An antibody Fv against a RelE/ParE family toxin

The starting design was an antibody Fv set against an arginine-rich face of a type II toxin-antitoxin system RelE/ParE family toxin from a Rubrobacteraceae bacterium. The structures and binding effects described here were computed rather than measured, and may be mistaken.

Target: MGTSSPKRRLFVNRAGVESLLELPKNIQRQALRKMGTVEAAPESAGYPLRKPLQGFRGIHSGRYRIIWRLLTLAEGEVAAEVVYVGIRSEGAQRDAYAELQKHFNALDL

Starting design: VH: EVQLQESGPSLVKPSQTLSLTCSVTGDSVDSGDWSWIRKFPGNKLEYMGYIEAYGGEYYHPSLKSRISITRDTSKNQYYLQLNSVTTEDTATYYCASDFLDVWGAGTTVTVSS VL: DIVLTQSPATLSVTPGDSVSLSCRASQSVDNRLHWYQQKSHESPRLLIKYATQLESGIPSRFSGSGSGTDFTLSINSVETEDFGMYFCQQDFDDPFTFGGGTKLEIK

Structure prediction before any mutation:
């Protein structure tokens, strides 16, 4: 009922917020801007991910990835739930896809 | 140790499709991320695009109407297809790993009548 | 697109000289600036990643400095094997781009 407001098509869940806040501030700003693209077309923006991350979509921001899944809201509207924002990393920091895969079993997909 | 080797034609006629193969050894093409880069006469490098293990893909905006990068897990290869080539596509083409730390030897492609 | 401008275009030196190569970005790329060497008839080789980190197997006479928009590759006491092309590359934002290169040649 209270979540049926018709104009909001993007949400960032707890893991998404935590991962976003770990990024440098200029990268946070880039990611937030790119989330505008996701919000405009959650079903078609970016690309679908393959096994074992089926059910998620991703979009680029340089080496950073914004990863979301689709929510069906009240009244059948479709929105993006951003579940992770992270860097593709060679052997140093958390890799965005590796981190999401670690949490895969915690998501009811 | 990951090793990459390009193969394909050295001469392609204008308006045809350039098709190149990168053979990967020492890693699975399905679990890695893979790029194509080209070097023009005059030493200008262009990052053409990449594909990722989990389905991400990216193509340079100037190429995205005519470029495709694909993979074949059974052959452990990935491919570049560039449609409607012109003489401006004459270059040395390299395959490379996702962070450009491993490169193939390069293959020179001339586009000429 | 982020433009990387390398200078000088050509640098002529005698083995034993110490040199610096410049790469300037049209906007900040933070530390996501990488340096490559390409010798004649070879593929590019990664030298420095993330502006300052020496890649495994690269001689310690190579070093990188800078952040944001101004970056420098330094070679302390150039050896004959160091002659060739040097490129900077950024992967901060799409599209990823390379600089135009600096040719290091024997005087």
């Amino acid at each position: 009922m209270g979540t049926s407001s018709p104009k909001r098509r993007l949400f960032v869940n707890r893991a998404g917020v935590e991962s976003l806040l770990e990024l440098p501030k200029n990268i946070q700003r880039q990611a937030l801007r790119k989330m505008g693209t996701v919000e405009a077309a959650p079903e078609s923006a970016g690309y679908p991910l393959r096994k074992p991350l089926q059910g998620f979509r991703g979009i680029h921001s340089g080496r950073y990835r914004i990863i979301w899944r689709l929510l069906t809201l009240a009244e059948g509207e479709v929105a993006a739930e951003v579940v992770y924002v992270g860097i593709r990393s060679e052997g140093a920091q958390r890799d965005a896809y590796a981190e999401l895969q670690k949490h895969f079993n915690a998501l009811d997909l | 140790e990951v090793q990459l080797q390009e193969s394909g034609p050295s001469l392609v006629k204008p308006s045809q499709t350039l098709s190149l193969t990168c053979s990967v050894t020492g890693d699975s093409v399905d679990s890695g991320d893979w790029s194509w880069i080209r070097k023009f006469p005059g030493n200008k490098l262009e990052y053409m695009g990449y594909i990722e293990a989990y389905g991400g893909e990216y193509y340079h905006p100037s190429l995205k109407s005519r470029i495709s990068i694909t993979r074949d897990t059974s052959k452990n290869q990935y491919y570049l297809q560039l449609n409607s080539v012109t003489t401006e596509d004459t270059a040395t083409y390299y395959c490379a790993s996702d962070f450009l730390d491993v490169w193939g030897a390069g293959t020179t492609v001339t586009v000429s009548s | 697109d982020i433009v990387l401008t390398q200078s000088p275009a050509t640098l002529s030196v005698t083995p034993g000289d110490s040199v610096s190569l410049s790469c300037r970005a049209s906007q900040s790329v933070d530390n996501r600036l990488h340096w490559y060497q390409q010798k004649s008839h070879e593929s590019p080789r990664l030298l420095i990643k993330y502006a300052t980190q020496l890649e495994s197997g690269i001689p310690s006479r190579f070093s990188g400095s800078g952040s944001g928009t101004d970056f420098t590759l330094s070679i302390n006491s150039v050896e004959t094997e160091d002659f060739g092309m040097y490129f900077c590359q950024q992967d901060f934002d799409d599209p990823f781009t390379f600089g135009g290169g600096t040719k290091l040649e024997i005087k």

Numbering runs sequentially along each chain. Antibody residues are marked heavy-chain or light-chain, and unmarked residues belong to the target.

Heavy-chain Asp30 formed a salt bridge with Arg50, heavy-chain Asp33 with Arg88, and heavy-chain Glu52 with Arg65 and Arg88. Heavy-chain Tyr54 lay against the loop bearing Pro52 and Leu53, and heavy-chain Phe99 rested on Arg63 and the loop from Arg88 to Glu90. Light-chain Asp91 paired with Arg63, while light-chain Phe92 covered helical Ile27 and Gln30. Each mutant was made from the best design so far, called the baseline, and compared with it.

Heavy-chain Y54W, G55R and E57V, all in CDR-H2, seemed to hurt predicted binding. Heavy-chain Tyr54 had packed on Pro52, Leu53 and Tyr97 and hydrogen-bonded to Gln101, while heavy-chain Gly55 had grazed Arg50. The mutant could not be placed reliably. Tryptophan may have crowded the site, or the added arginine may have repelled Arg50.

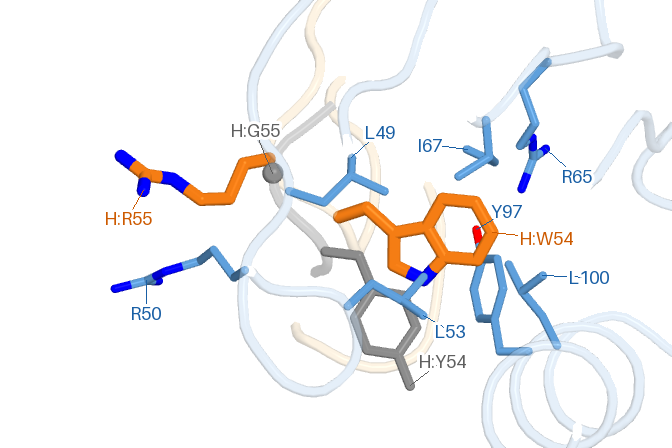
Heavy-chain Y54W and G55R near target Arg50, Leu53 and Tyr97, with old side chains in gray, new ones in orange and target residues in blue. Each close-up shows one of several predicted models, with close polar atoms joined by dashes; the text follows the consensus of the predictions, so the two can differ.

Heavy-chain Y58E with light-chain D91S was predicted to reduce binding. The first mutation removed a ring that lay on His60, and the second removed the CDR-L3 carboxylate paired with Arg63. No dependable pose emerged, but a short, neutral serine would be a poor substitute for a salt bridge.

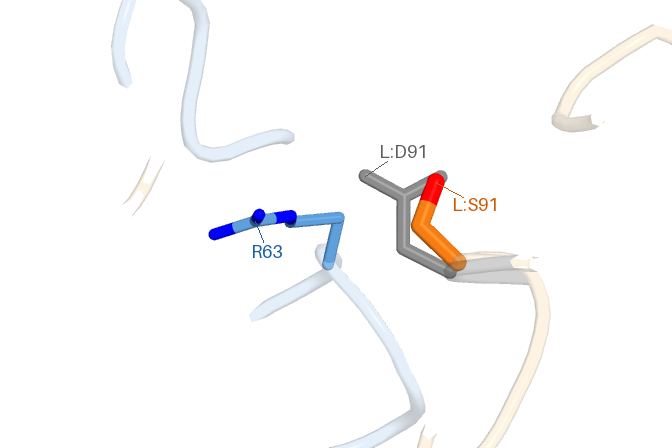
Light-chain D91S beside target Arg63, overlaid on the baseline pose.

With heavy-chain D33R and Y54I and light-chain D91A, the mutant was expected to rank below the baseline as a binder. Its position on the target was uncertain. It had given up the acids facing Arg88 and Arg63, reversing the charge of one, and had lost the ring against Tyr97. Any of these changes could have been costly.

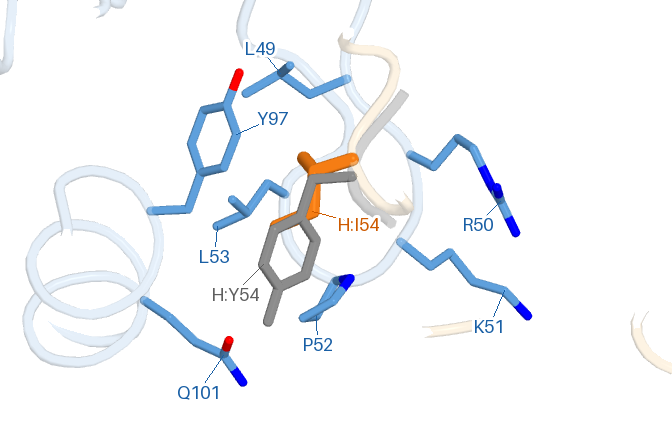
Heavy-chain Y54I near target Pro52, Leu53, Tyr97 and Gln101, overlaid on the baseline pose.

Heavy-chain A53E with light-chain F96I appeared to weaken binding in the model. Heavy-chain Ala53 had only brushed Arg50, while light-chain Phe96 in CDR-L3 had packed on Gly62 and Arg63. The new contacts could not be established. Branched isoleucine may have covered that loop less well than a flat ring, and an extra acid near Arg50 was not enough to give a net gain.

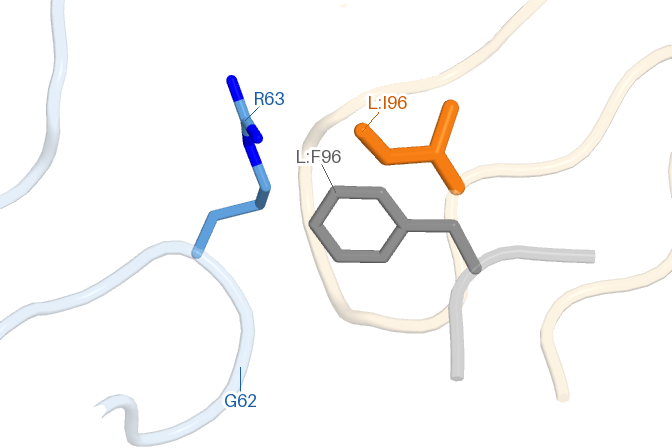
Light-chain F96I beside target Gly62 and Arg63.

For heavy-chain F99H with light-chain D94T, the prediction was reduced binding. Heavy-chain Phe99 in CDR-H3 had lain across Arg63, Arg88, Ser89 and Glu90, whereas light-chain Asp94 had scarcely reached His60 and Gly62. The mutant had no well-defined pose. Suspicion fell mainly on the smaller, more polar histidine, because it replaced the more extensive contact.

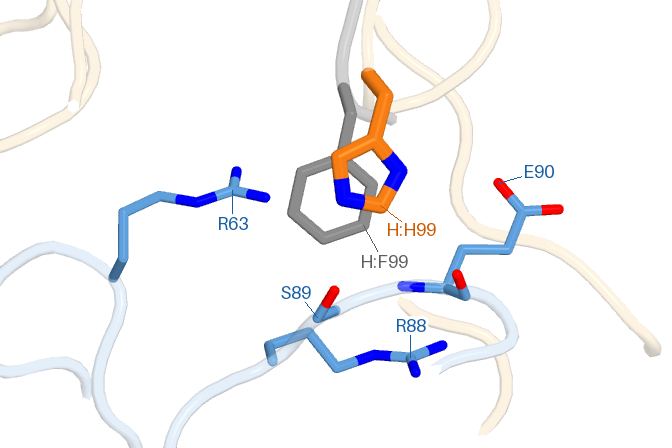
Heavy-chain F99H among target Arg63, Arg88, Ser89 and Glu90.

Heavy-chain E52P, F99L and D101V gave a mutant that ranked below the baseline in computed binding. Besides its salt bridges, heavy-chain Glu52 had packed against Tyr97 and hydrogen-bonded to it; heavy-chain Asp101 had made no consistent contact. The modelled complex was unreliable. Proline could supply neither the charge nor the hydrogen bond, and leucine lacked a flat face to lay on the arginines.

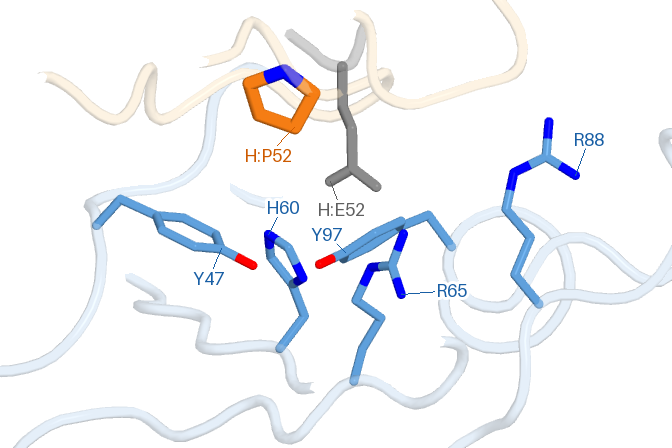
Heavy-chain E52P near target Arg65, Arg88 and Tyr97.

Heavy-chain E57I with D98E seemed to help predicted binding. In CDR-H3, heavy-chain Asp98 had made a backbone hydrogen bond to Arg63. Glutamate kept it and added salt bridges to Arg63, Arg65 and Arg88, apparently because an extra methylene carried the charge into the cluster. Heavy-chain Ile57 lost its predecessor's backbone hydrogen bond to His60 and only skimmed that residue and Tyr47. The salt bridges were the likelier source of the gain, though neither mutation was tested alone. Both entered the baseline.

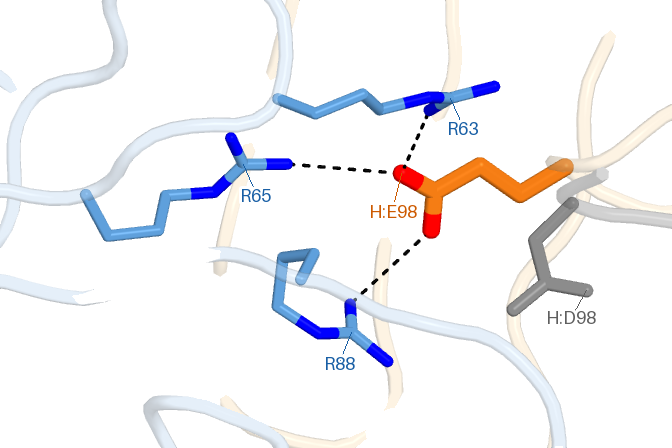
Heavy-chain D98E among target Arg63, Arg65 and Arg88.

Heavy-chain Y54F and G56H with light-chain Y50D were predicted to reduce binding sharply, and no trustworthy pose was found. Phenylalanine lacked the hydroxyl available to Gln101. Histidine added bulk where heavy-chain Gly56 had passed close to Tyr47, Leu49 and Tyr97. In CDR-L2, an acid replaced a ring that had grazed Glu90. Crowding and charge repulsion were both plausible causes.

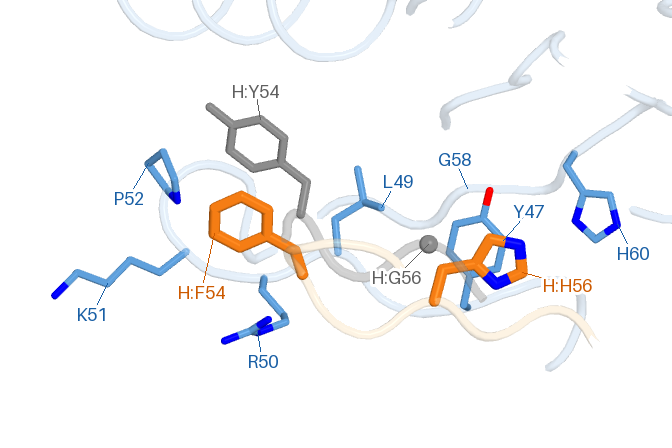
Heavy-chain Y54F and G56H near target Tyr47, Leu49, Arg50 and His60, overlaid on the baseline pose.

With heavy-chain E52L and light-chain D93K, the expected ranking fell far below the baseline. The mutant's placement was unresolved. Leucine was similar in size to glutamate but could not pair with Arg65 and Arg88. Light-chain Asp93 had been only loosely in touch with Ser61 and Gly62, yet lysine there brought positive charge toward an already basic surface.

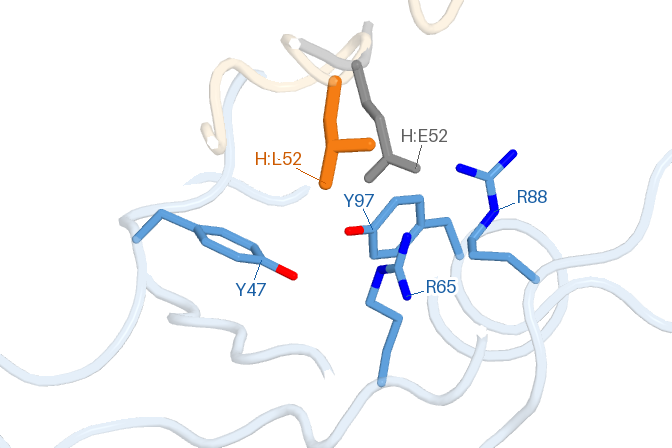
Heavy-chain E52L near target Arg65, Arg88 and Tyr97, overlaid on the baseline pose.

Light-chain R32L, D91E and F96W appeared to strengthen binding in the model. Light-chain Arg32 in CDR-L1 had pressed against the like-charged Arg63; leucine removed that opposition and lay lightly by Ile27, Arg63 and Tyr64. Light-chain Glu91 kept the salt bridge and packing with Arg63 and added a hydrogen bond between the backbones. Light-chain Trp96 packed on Gly62 but no longer on Arg63. Elsewhere, light-chain Phe92 gained contact with Asn26 and traded its packing on Gln30 for a backbone hydrogen bond, while heavy-chain Glu98 lost its backbone bond to Arg63. A better electrostatic setting for Arg63 may explain the net effect. All three mutations were carried forward.

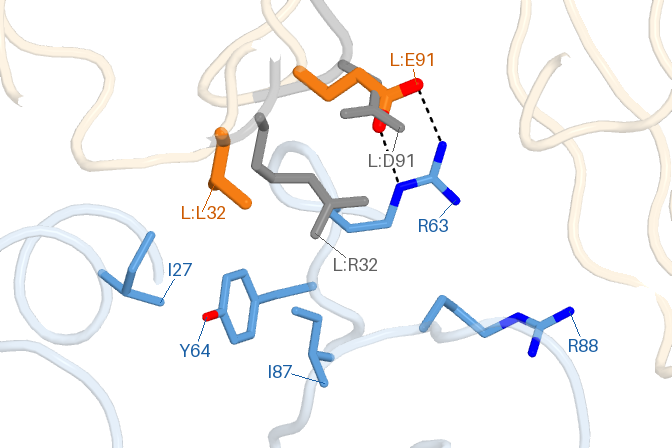
Light-chain D91E and R32L near target Ile27, Arg63 and Tyr64.

For heavy-chain E52D with light-chain L32D and D94N, the prediction was a large loss of binding. By this stage light-chain Asp94 had formed a salt bridge with Lys34 and a hydrogen bond to His60, and asparagine removed its charge. No convincing pose remained. The shorter heavy-chain acid may also have fallen short of Arg65 and Arg88, while light-chain Asp32 put a charge beside nonpolar Ile27.

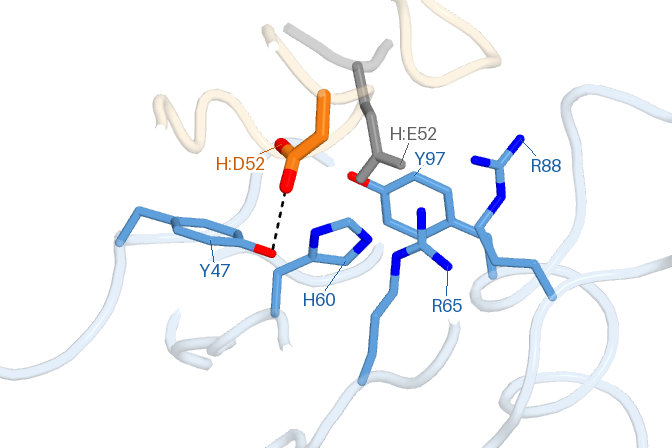
Heavy-chain E52D near target Arg65, Arg88 and Tyr97.

Heavy-chain Y54H and D101N with light-chain Y50F ranked above the baseline in computed binding. Heavy-chain His54 retained the backbone pairing with Arg50 and the packing on Leu53 and Tyr97, but let go of Pro52 and Gln101. Heavy-chain Asp101 had come to lie near the like-charged Glu90, and neutral asparagine now packed against it. Light-chain Phe50 settled onto Arg63 and Ile87, which the tyrosine had only grazed, and light-chain Asp94 drew closer to His60. Less repulsion and closer packing probably outweighed the lost contacts, and this mutant became the baseline.

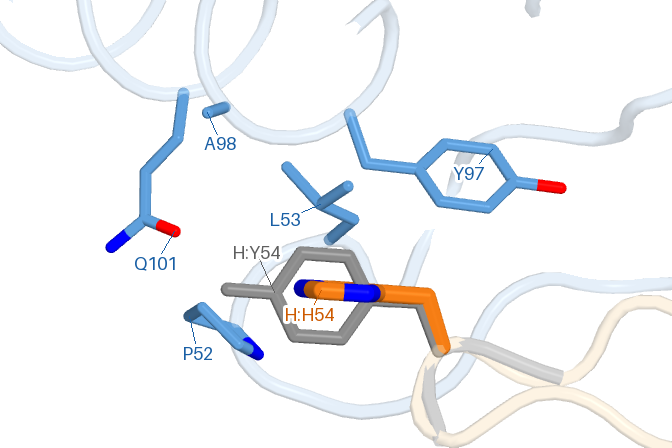
Heavy-chain Y54H near target Pro52, Leu53, Tyr97 and Gln101.

Heavy-chain E52W with light-chain E91W seemed to hurt predicted binding severely. The mutant could not be positioned with any assurance. Bulky indoles had replaced the acid serving Arg65 and Arg88 and the acid serving Arg63. Tryptophan can stack on arginine, but that apparently did not make up for the lost charge pairing.

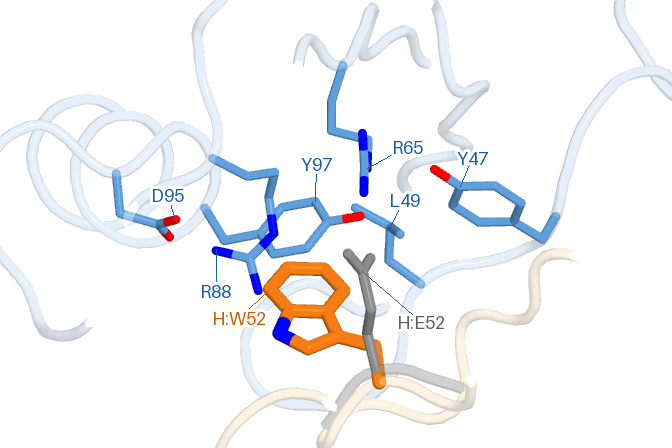
Heavy-chain E52W near target Tyr47, Arg65, Arg88 and Tyr97, overlaid on the baseline pose.

Heavy-chain H54E and F99W with light-chain D93Q were predicted to reduce binding greatly. Heavy-chain Glu54 gained a salt bridge to Arg88 but lost the packing on Leu53. Heavy-chain Glu98 meanwhile lost Arg88 and regained Arg63, and light-chain Phe50 came off Arg63. Heavy-chain Trp99 kept the phenylalanine's contacts and added Ser89, light-chain Leu32 closed on Arg63 and Tyr64, and light-chain Gln93 stayed peripheral. The acids may simply have competed for Arg88, but the contacts did not explain so large a drop.

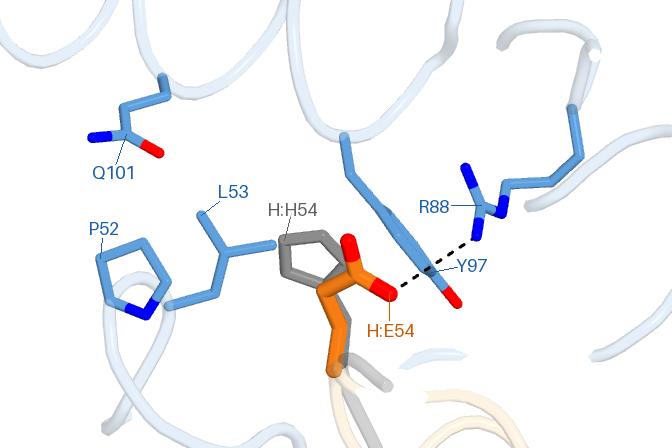
Heavy-chain H54E near target Leu53, Arg88 and Tyr97.

With heavy-chain D30Y and E52D and light-chain D94T, the mutant was expected to rank far below the baseline as a binder. It lacked the acids that had paired with Arg50 and Lys34, and its pose was indeterminate. Both mutants carrying heavy-chain E52D had also lost light-chain Asp94, so the cost of shortening the glutamate could not be separated out.

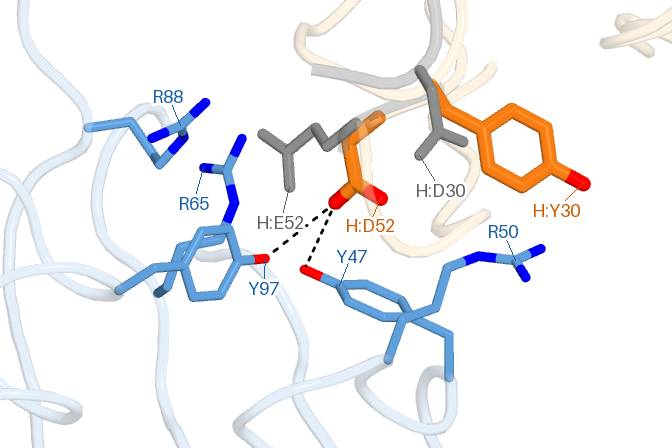
Heavy-chain E52D and D30Y near target Arg50, Arg65, Arg88 and Tyr97.

Heavy-chain N101R with light-chain L32T appeared to weaken binding markedly in the model. Heavy-chain Arg101 formed a salt bridge with Glu90, and light-chain Thr32 packed on Arg63, where leucine had lain loosely by Ile27, Tyr64 and Ile87. However, heavy-chain Glu98 lost its salt bridges to Arg65 and Arg88, and heavy-chain Phe99 lost contact with Arg88. The new ion pair at the edge seemed to come at the expense of the central network.

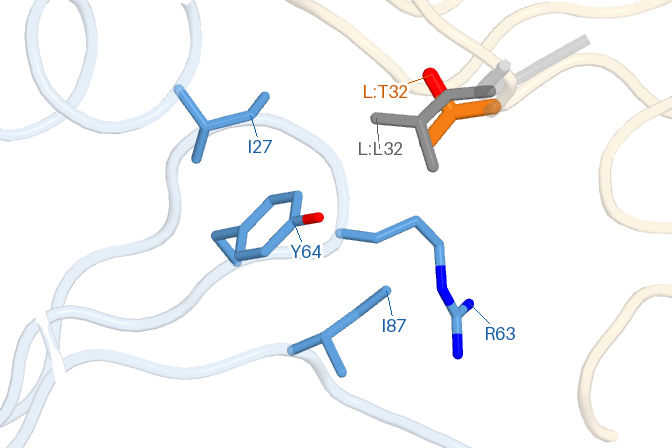
Light-chain L32T near target Ile27, Arg63, Tyr64 and Ile87.

The best design overall carried heavy-chain Y54H, E57I, D98E and D101N and light-chain R32L, Y50F, D91E and F96W. It was predicted to bind far better than the starting design, and its interface was modelled with confidence.

Final design: VH: EVQLQESGPSLVKPSQTLSLTCSVTGDSVDSGDWSWIRKFPGNKLEYMGYIEAHGGIYYHPSLKSRISITRDTSKNQYYLQLNSVTTEDTATYYCASEFLNVWGAGTTVTVSS VL: DIVLTQSPATLSVTPGDSVSLSCRASQSVDNLLHWYQQKSHESPRLLIKFATQLESGIPSRFSGSGSGTDFTLSINSVETEDFGMYFCQQEFDDPWTFGGGTKLEIK

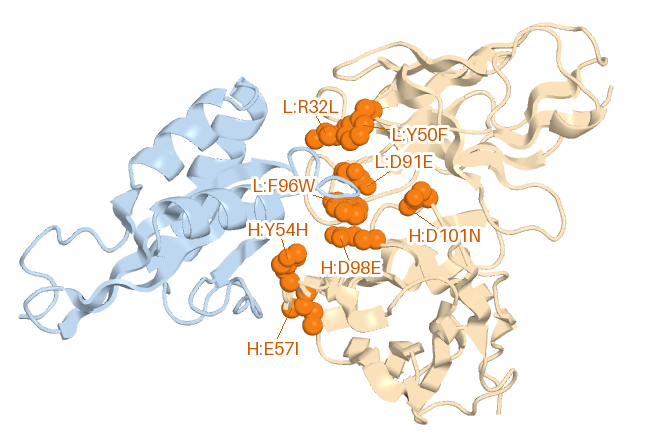
The whole final complex, with the target in pale blue, the binder in pale orange and side chains that differ from the start as orange spheres.

Because the mutations came in groups, the preferences at single positions remained inferences. Above all, the predictions favored acids able to reach the target's arginines: heavy-chain Glu52 and Glu98 for Arg65 and Arg88, and light-chain Glu91 for Arg63. Heavy-chain Asp30, heavy-chain Asp33 and light-chain Asp94 supported them at Arg50, Arg88 and Lys34. Around these charges the predictions favored rings: heavy-chain His54 on Leu53 and Tyr97, heavy-chain Tyr58 on His60, heavy-chain Phe99 on Arg63 and Arg88, light-chain Phe50 on Arg63 and Ile87, light-chain Phe92 on the Asn26 to Gln30 helix, and light-chain Trp96 on Gly62. Neutral side chains were preferred at light-chain position 32, where leucine did best, and at heavy-chain position 101, with asparagine beside Glu90. The predictions disfavored removing or reversing the paired acids, placing like charges beside Arg63 or Glu90, enlarging the CDR-H2 glycines, and adding salt bridges at the cost of those already holding the arginine cluster.